Minibinder mutations at a surface of the mouse BARD1 BRCT domain

This site on the BRCT domain of mouse BRCA1-associated RING domain protein 1 (BARD1) poses a mixed chemical problem: a binder must cover nonpolar helical surface while accommodating nearby histidines and charged side chains. All structures and binding effects here come from a predictive model and its assessment of the interface, not from measurement.

Target sequence: LLPKLFDGCYFFLGGNFKHHPRDDLLKLIAAAGGKVLSRKPKPDSDVTQTINTVAYHAKPESDQRFCTQYIVYEDLFNCHPERVRQGKVWMAPSTWLISCIMAFELLPLDS

Starting 64-residue minibinder: GMSEEEEEEERAEFMDELSRAEKDFKSDEDREEFREFLRENAGKDPKTVWRNFIDFLLDLLERR

In silico complex, binder last:
Amino acid sequence: LLPKLFDGCYFFLGGNFKHHPRDDLLKLIAAAGGKVLSRKPKPDSDVTQTINTVAYHAKPESDQRFCTQYIVYEDLFNCHPERVRQGKVWMAPSTWLISCIMAFELLPLDS
Amino acid sequence: GMSEEEEEEERAEFMDELSRAEKDFKSDEDREEFREFLRENAGKDPKTVWRNFIDFLLDLLERR
Repeated sequence: LLPKLFDGCYFFLGGNFKHHPRDDLLKLIAAAGGKVLSRKPKPDSDVTQTINTVAYHAKPESDQRFCTQYIVYEDLFNCHPERVRQGKVWMAPSTWLISCIMAFELLPLDS
Repeated sequence: GMSEEEEEEERAEFMDELSRAEKDFKSDEDREEFREFLRENAGKDPKTVWRNFIDFLLDLLERR
């Protein structure tokens, strides 16, 4: 029996969710074995740095294997974040989260 | 509110966007189940389709 898709992964739902309701995303994260953070992870905080999980379903060579915390946002304005990753923390659109479920794979966020 | 033409256009745009997600499925079996899902939901309002889609995804996750 393989680990769940988001085993080892942590998510924070930031901002407004219009087309992808927050409650639906939370249900998906939970069913996929992910954990929800109560506060936005800051890359250089002690709390963020103490999370040392391995994302089982990330590609072995990917930074997503050991950088396992995600700030999920809905891309309402087709805007891209200035940085996709800072330390152990990713910025990921809610479409990425849904696409991962459909592929049953942690899809790459960087290039 | 919205006119009937605006509502129909929103339904068509929603279904078109959702149908493009078919390529994200890597399992042939999941992809075929998704095609059946799309056929079963053709013509339904976007809120209903979205709810059924979330249920579809939850079911996939429960089987893994």

Mutations always refer to the binder, and the residues it contacts always belong to the target. Each design derives from the best design so far, and its mutations carry forward only where stated.

Design 1. F25V, R51E and F53L replace two phenylalanines touching target Met102 and an arginine salt-bridged to target Asp24. The design is predicted to bind worse than the start. The bridge disappears, binder Leu53 only grazes Ile98, and the binder shifts. Lost aromatic coverage and an acid facing an acid are both plausible causes.

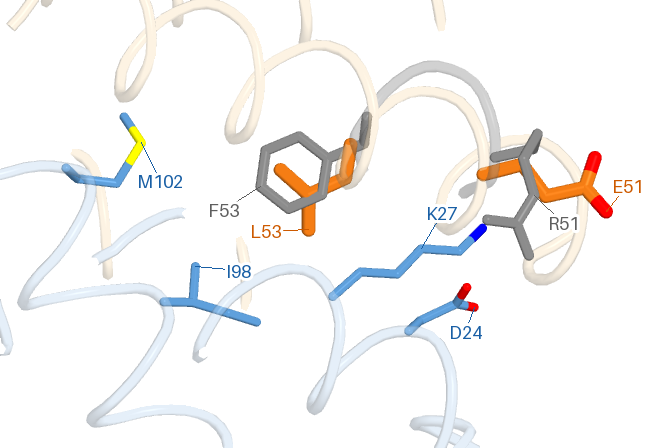
F53L and R51E (old side chains gray, new orange) beside target Asp24, Lys27, Ile98 and Met102 (blue). Each close-up shows one of several predicted models, with close polar atoms joined by dashes; the text follows the consensus of the predictions, so the two can differ.

Design 2. D24V removes a hydrogen bond to target Ser99, F25V shrinks a Met102 partner, and L61I reshapes a contact with Leu28, Ala31, Ala32 and Ile101. Predicted affinity is essentially unchanged. Binder Val24 meets Ser99, Ala103 and Leu107, perhaps offsetting the lost bond, while the other two positions keep their partners.

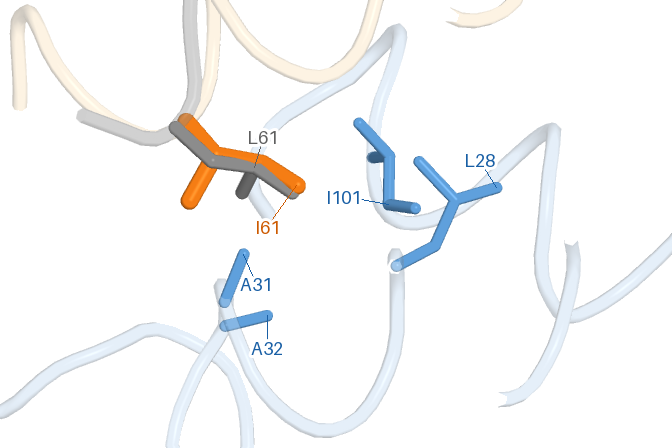
L61I among target Leu28, Ala31, Ala32 and Ile101.

Design 3. A21Y enlarges an alanine touching target Met102, alongside the same D24V and L61I. This combination outperforms the start in silico, and all three mutations carry forward. Binder Tyr21 spans Ile98 and Met102, Val24 meets Ser99 and Ala103, and Ile61 keeps its partners. Added ring coverage probably helps, although design 2 also differs at position 25.

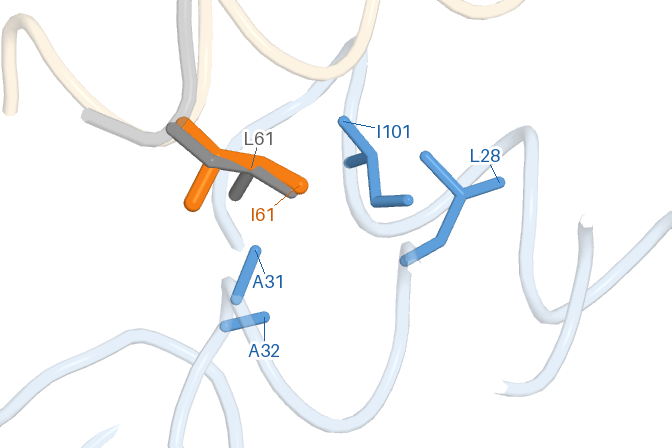
L61I with target Leu28, Ala31, Ala32 and Ile101.

Design 4. Y21W and F34E alter two partners of target Met102, while I61L restores leucine beside Ala31 and Ala32. Predicted affinity falls sharply. Binder Trp21 retains its contacts and hydrogen-bonds to Ser99, Leu61 trades Leu28 for Leu5, and Glu34 loses contact. Placing charge near nonpolar surface may be costly, as may tryptophan's bulk.

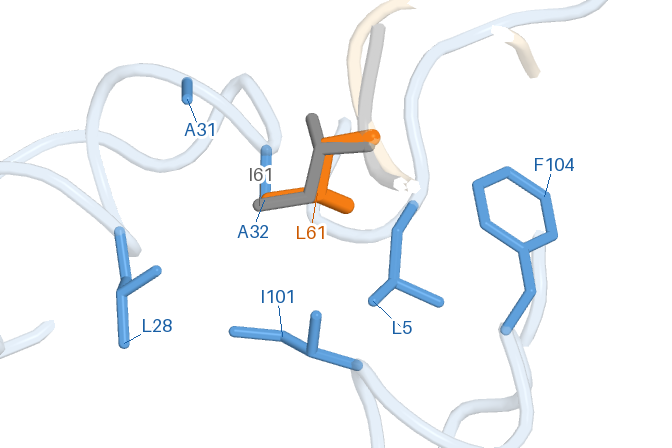
I61L near target Leu5, Leu28, Ala31, Ala32 and Ile101.

Design 5. E17D shortens a residue hydrogen-bonded to target His19, F25L changes a Met102 partner, and R64V replaces an arginine engaging Phe104 and the Ile101 backbone. In silico, the design roughly ties design 3. Both hydrogen bonds vanish, but the Met102 and Phe104 contacts persist. Binder Arg20 and Tyr21 reach Phe77, possibly compensating.

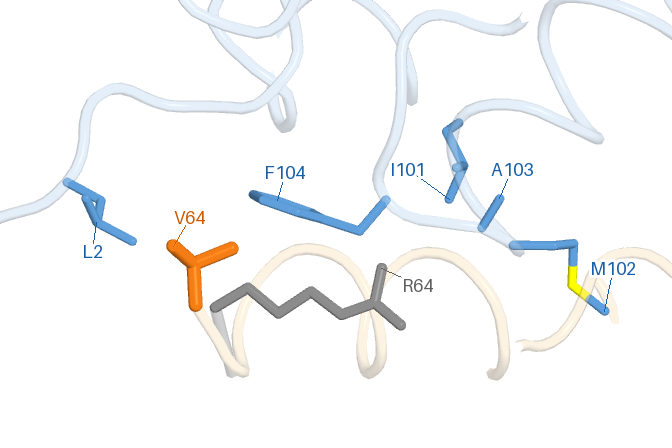
R64V near target Ile101 and Phe104.

Design 6. Y21E replaces the ring over target Ile98 and Met102, L58F enlarges a contact with Lys27 and Leu28, and R64S shortens the Phe104 partner. A weaker binder is expected. Binder Glu21 hydrogen-bonds to Ser99 but leaves Ile98, Phe58 adds Ala31, and Ser64 lacks the backbone bond. Reduced coverage of Ile98 may contribute.

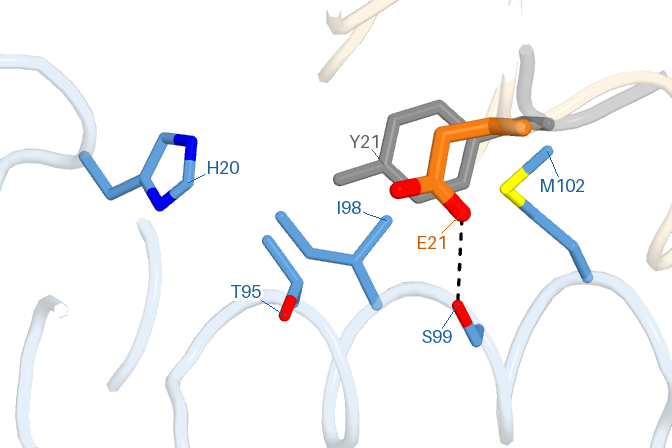
Y21E facing target Ile98, Ser99 and Met102.

Design 7. L57A trims a leucine touching target Leu28, Ile98, Ile101 and Met102, with I61L beside Ala31 and Ala32 and R64Q beside Phe104. The design is predicted to bind better than design 3, and all three mutations carry forward. Binder Ala57 makes only faint contact, but Leu60 gains Met102, Leu61 reaches Leu5 and Tyr21 adds Ser99, while Gln64 retains Phe104. The smaller side chain may let its neighbors settle against the target.

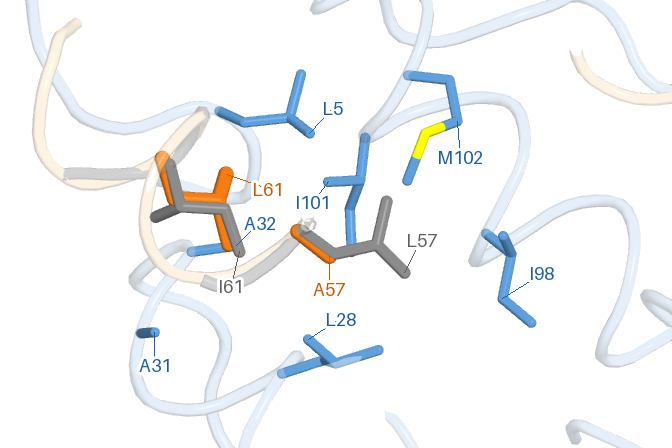
I61L and L57A opposite target Leu5, Leu28, Ile98, Ile101 and Met102.

Design 8. E10A and P46Y change residues without stable target contacts, and A57L enlarges the lightly engaged alanine. By the score, this is inferior to design 7. Binder Ala10 grazes His19, Tyr46 hydrogen-bonds to its backbone, and Leu57 regains its former partners. However, the new contacts of binder Tyr21, Leu60 and Leu61 disappear, suggesting that leucine displaces its neighbors in this combination.

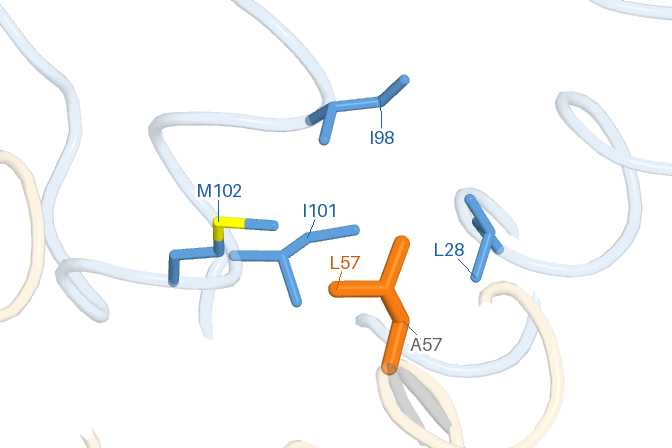
A57L among target Leu28, Ile98, Ile101 and Met102.

Design 9. K26R changes a partner of target Ala103, W50Y replaces an indole covering His20 and Pro21 and hydrogen-bonded to Asp24, and A57G removes a lightly engaged methyl. The design underperforms in silico. Binder Arg26 gains a salt bridge to Glu105, but Tyr50 lacks the hydrogen bond. That loss may matter, as may glycine's tendency to destabilize helices.

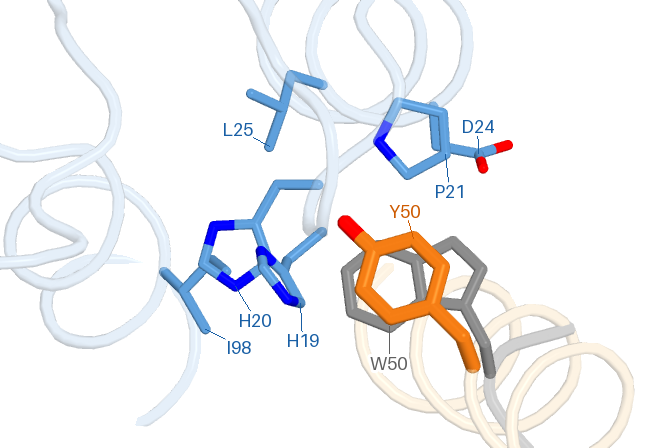
W50Y beside target His20, Pro21 and Asp24.

Design 10. F25V shrinks a partner of target Met102, R51S replaces the arginine paired with Asp24, and L61V shortens the leucine near Leu5 and Ile101. Computed binding holds about level. Both valines keep their contacts, and binder Val61 adds Phe104. Binder Ser51 loses contact, so the salt bridge appears dispensable here or compensated.

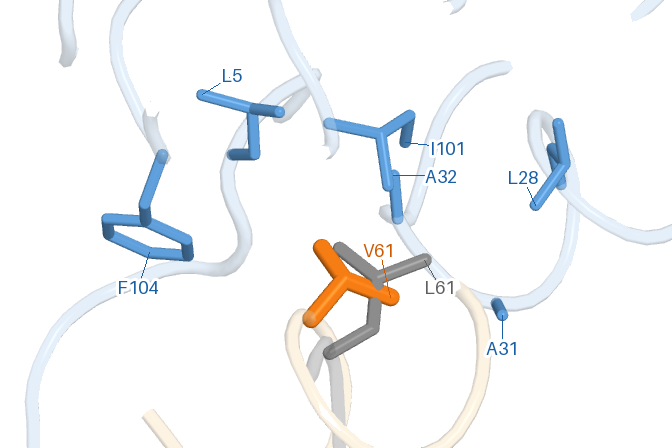
L61V among target Leu5, Ala31, Ala32, Ile101 and Phe104.

Design 11. F25T and L60V shrink two partners of target Met102, while P46Y replaces a proline with no lasting contact. Predicted affinity hardly moves. Binder Thr25 and Val60 scarcely reach the target, whereas Tyr46 and Glu10 both hydrogen-bond to His19. Gains at this edge may balance the lost coverage.

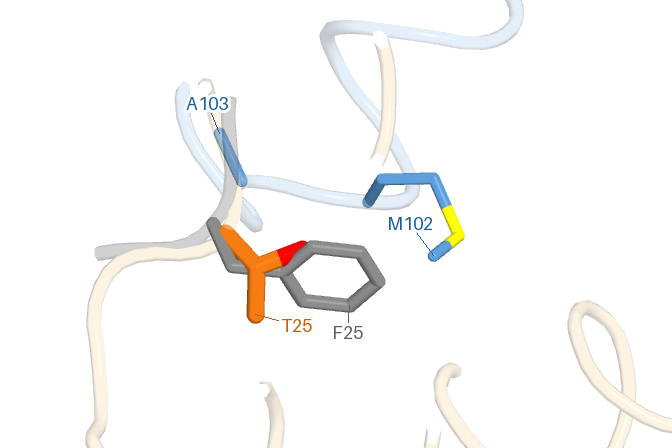
F25T next to target Met102 and Ala103.

Design 12. F25T again alters a partner of target Met102, I54V shortens a contact with Asp24 and Leu28, and A57L enlarges the lightly engaged alanine. The design is expected to bind about as well as design 7. Binder Thr25 only brushes Met102 and Val54 leaves Leu28, which Leu57 now covers. Less bulk at position 54 may accommodate leucine one helical turn away.

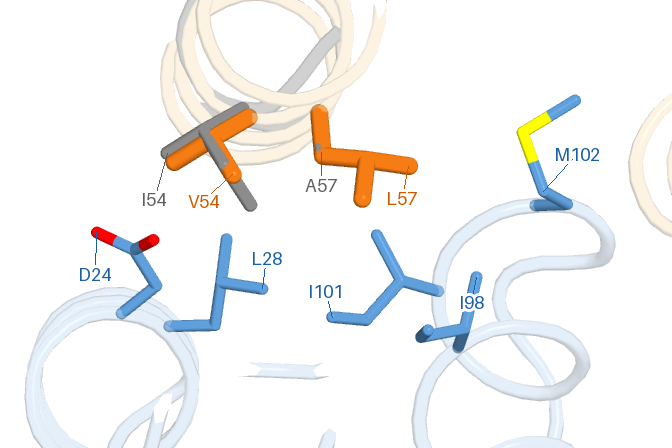
A57L and I54V facing target Asp24, Leu28, Ile98, Ile101 and Met102.

Design 13. F25Y modifies a ring touching target Met102, L61Y enlarges the leucine among Leu5, Ala31, Ala32 and Ile101, and Q64N shortens the Phe104 partner. A much weaker binder is expected. Binder Tyr25 keeps Met102, and Tyr61 adds Phe104 and a hydrogen bond to the Leu5 backbone. Binder Asn64 nearly disengages, and Tyr21, Lys26 and Leu60 lose contacts, suggesting that the ring at 61 disturbs the wider fit.

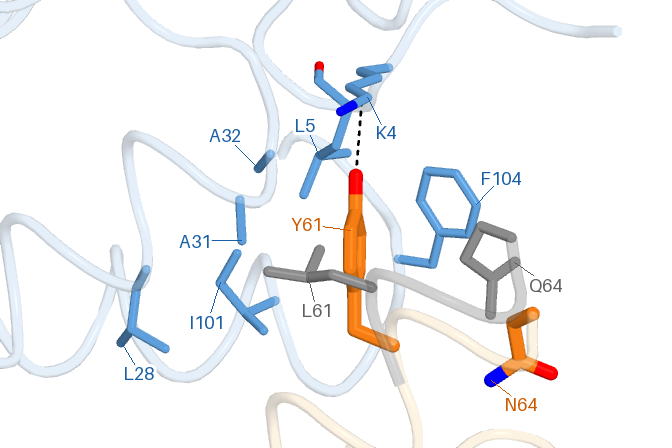
L61Y and Q64N near target Leu5, Ala31, Ala32, Ile101 and Phe104.

Design 14. E17F replaces a glutamate grazing target His20, while Y21K and V24E put charges at positions covering Ile98, Ser99, Met102 and Ala103. The design is predicted to bind far worse. Binder Phe17 gains Thr95 and Ile98, but Lys21 keeps only Met102 and Glu24 only Ala103. Stripping water from charges against this largely nonpolar helix is a likely penalty.

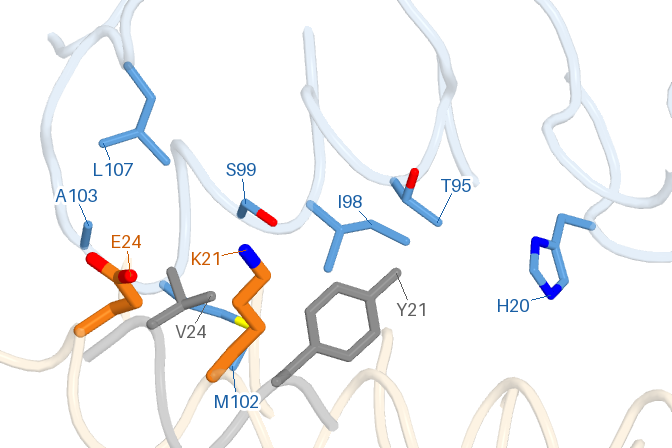
Y21K and V24E opposite target Ile98, Ser99, Met102 and Ala103.

Design 15. F53L removes a ring touching target Ile98 and Met102, L58Y enlarges a Leu28 partner, and Q64I changes the Phe104 partner. It underperforms by a wide margin in silico. Binder Leu53 loses Met102, Tyr58 hydrogen-bonds to the Lys27 backbone, and Ile64 retains Phe104. The binder moves, drawing its Tyr21 off Ile98 and Met102. Design 1 also shifts with F53L, suggesting that Phe53 anchors the orientation.

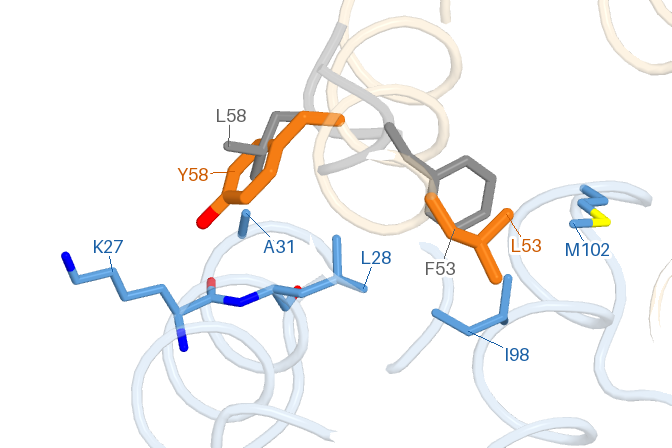
L58Y and F53L beside target Lys27, Leu28, Ala31, Ile98 and Met102.

Design 16. L58Y again enlarges a partner of target Leu28, L61Q makes the residue near Leu5 polar, and Q64L changes the Phe104 partner. Predicted affinity falls. Binder Tyr58 trades Leu28 for Lys27 and Ala31, Gln61 loses Leu5, and Leu64 keeps Phe104. An amide probably suits the nonpolar patch around position 61 poorly.

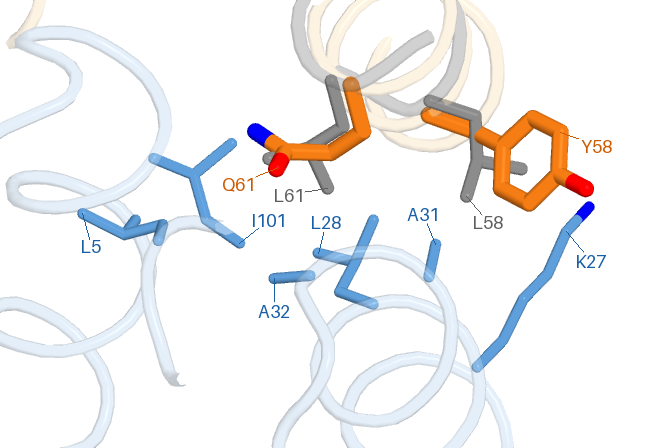
L61Q and L58Y near target Leu5, Lys27, Leu28, Ala31 and Ile101.

Design 7 is the overall best, carrying A21Y, D24V, L57A and R64Q, with position 61 back at leucine. Its interface is modelled with confidence, and it is predicted to bind better than the start.

Final sequence: GMSEEEEEEERAEFMDELSRYEKVFKSDEDREEFREFLRENAGKDPKTVWRNFIDFALDLLERQ

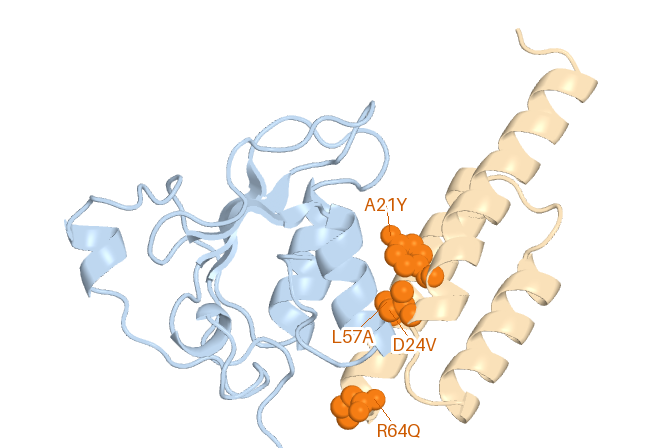
The final complex, with the target pale blue, the binder pale orange and side chains differing from the start as orange spheres.

Because the mutations come in groups, preferences at single positions remain inferences. The predictions favor broad, uncharged coverage of target Ile98, Ser99, Met102 and Ala103, supplied by aromatic binder Tyr21 and Phe53 with support from Val24, Phe25 and Leu60. They also favor binder Trp50, which covers target His20 and Pro21 while hydrogen-bonding to Asp24. Aliphatic side chains at binder positions 54, 58 and 61 suit the surface formed by target Leu5, Leu28, Ala31, Ala32 and Ile101. Alanine fits binder position 57, though leucine is tolerated in a design carrying Val54, and positions 25 and 64 accept varied side chains.

The predictions disfavor designs with charge at binder positions 21 or 34, glutamate at 24 or 51, leucine at 53, glycine at 57, aromatic rings at 58 or 61, or glutamine at 61. An extra hydrogen bond or salt bridge does not reliably raise predicted affinity when nonpolar coverage is lost.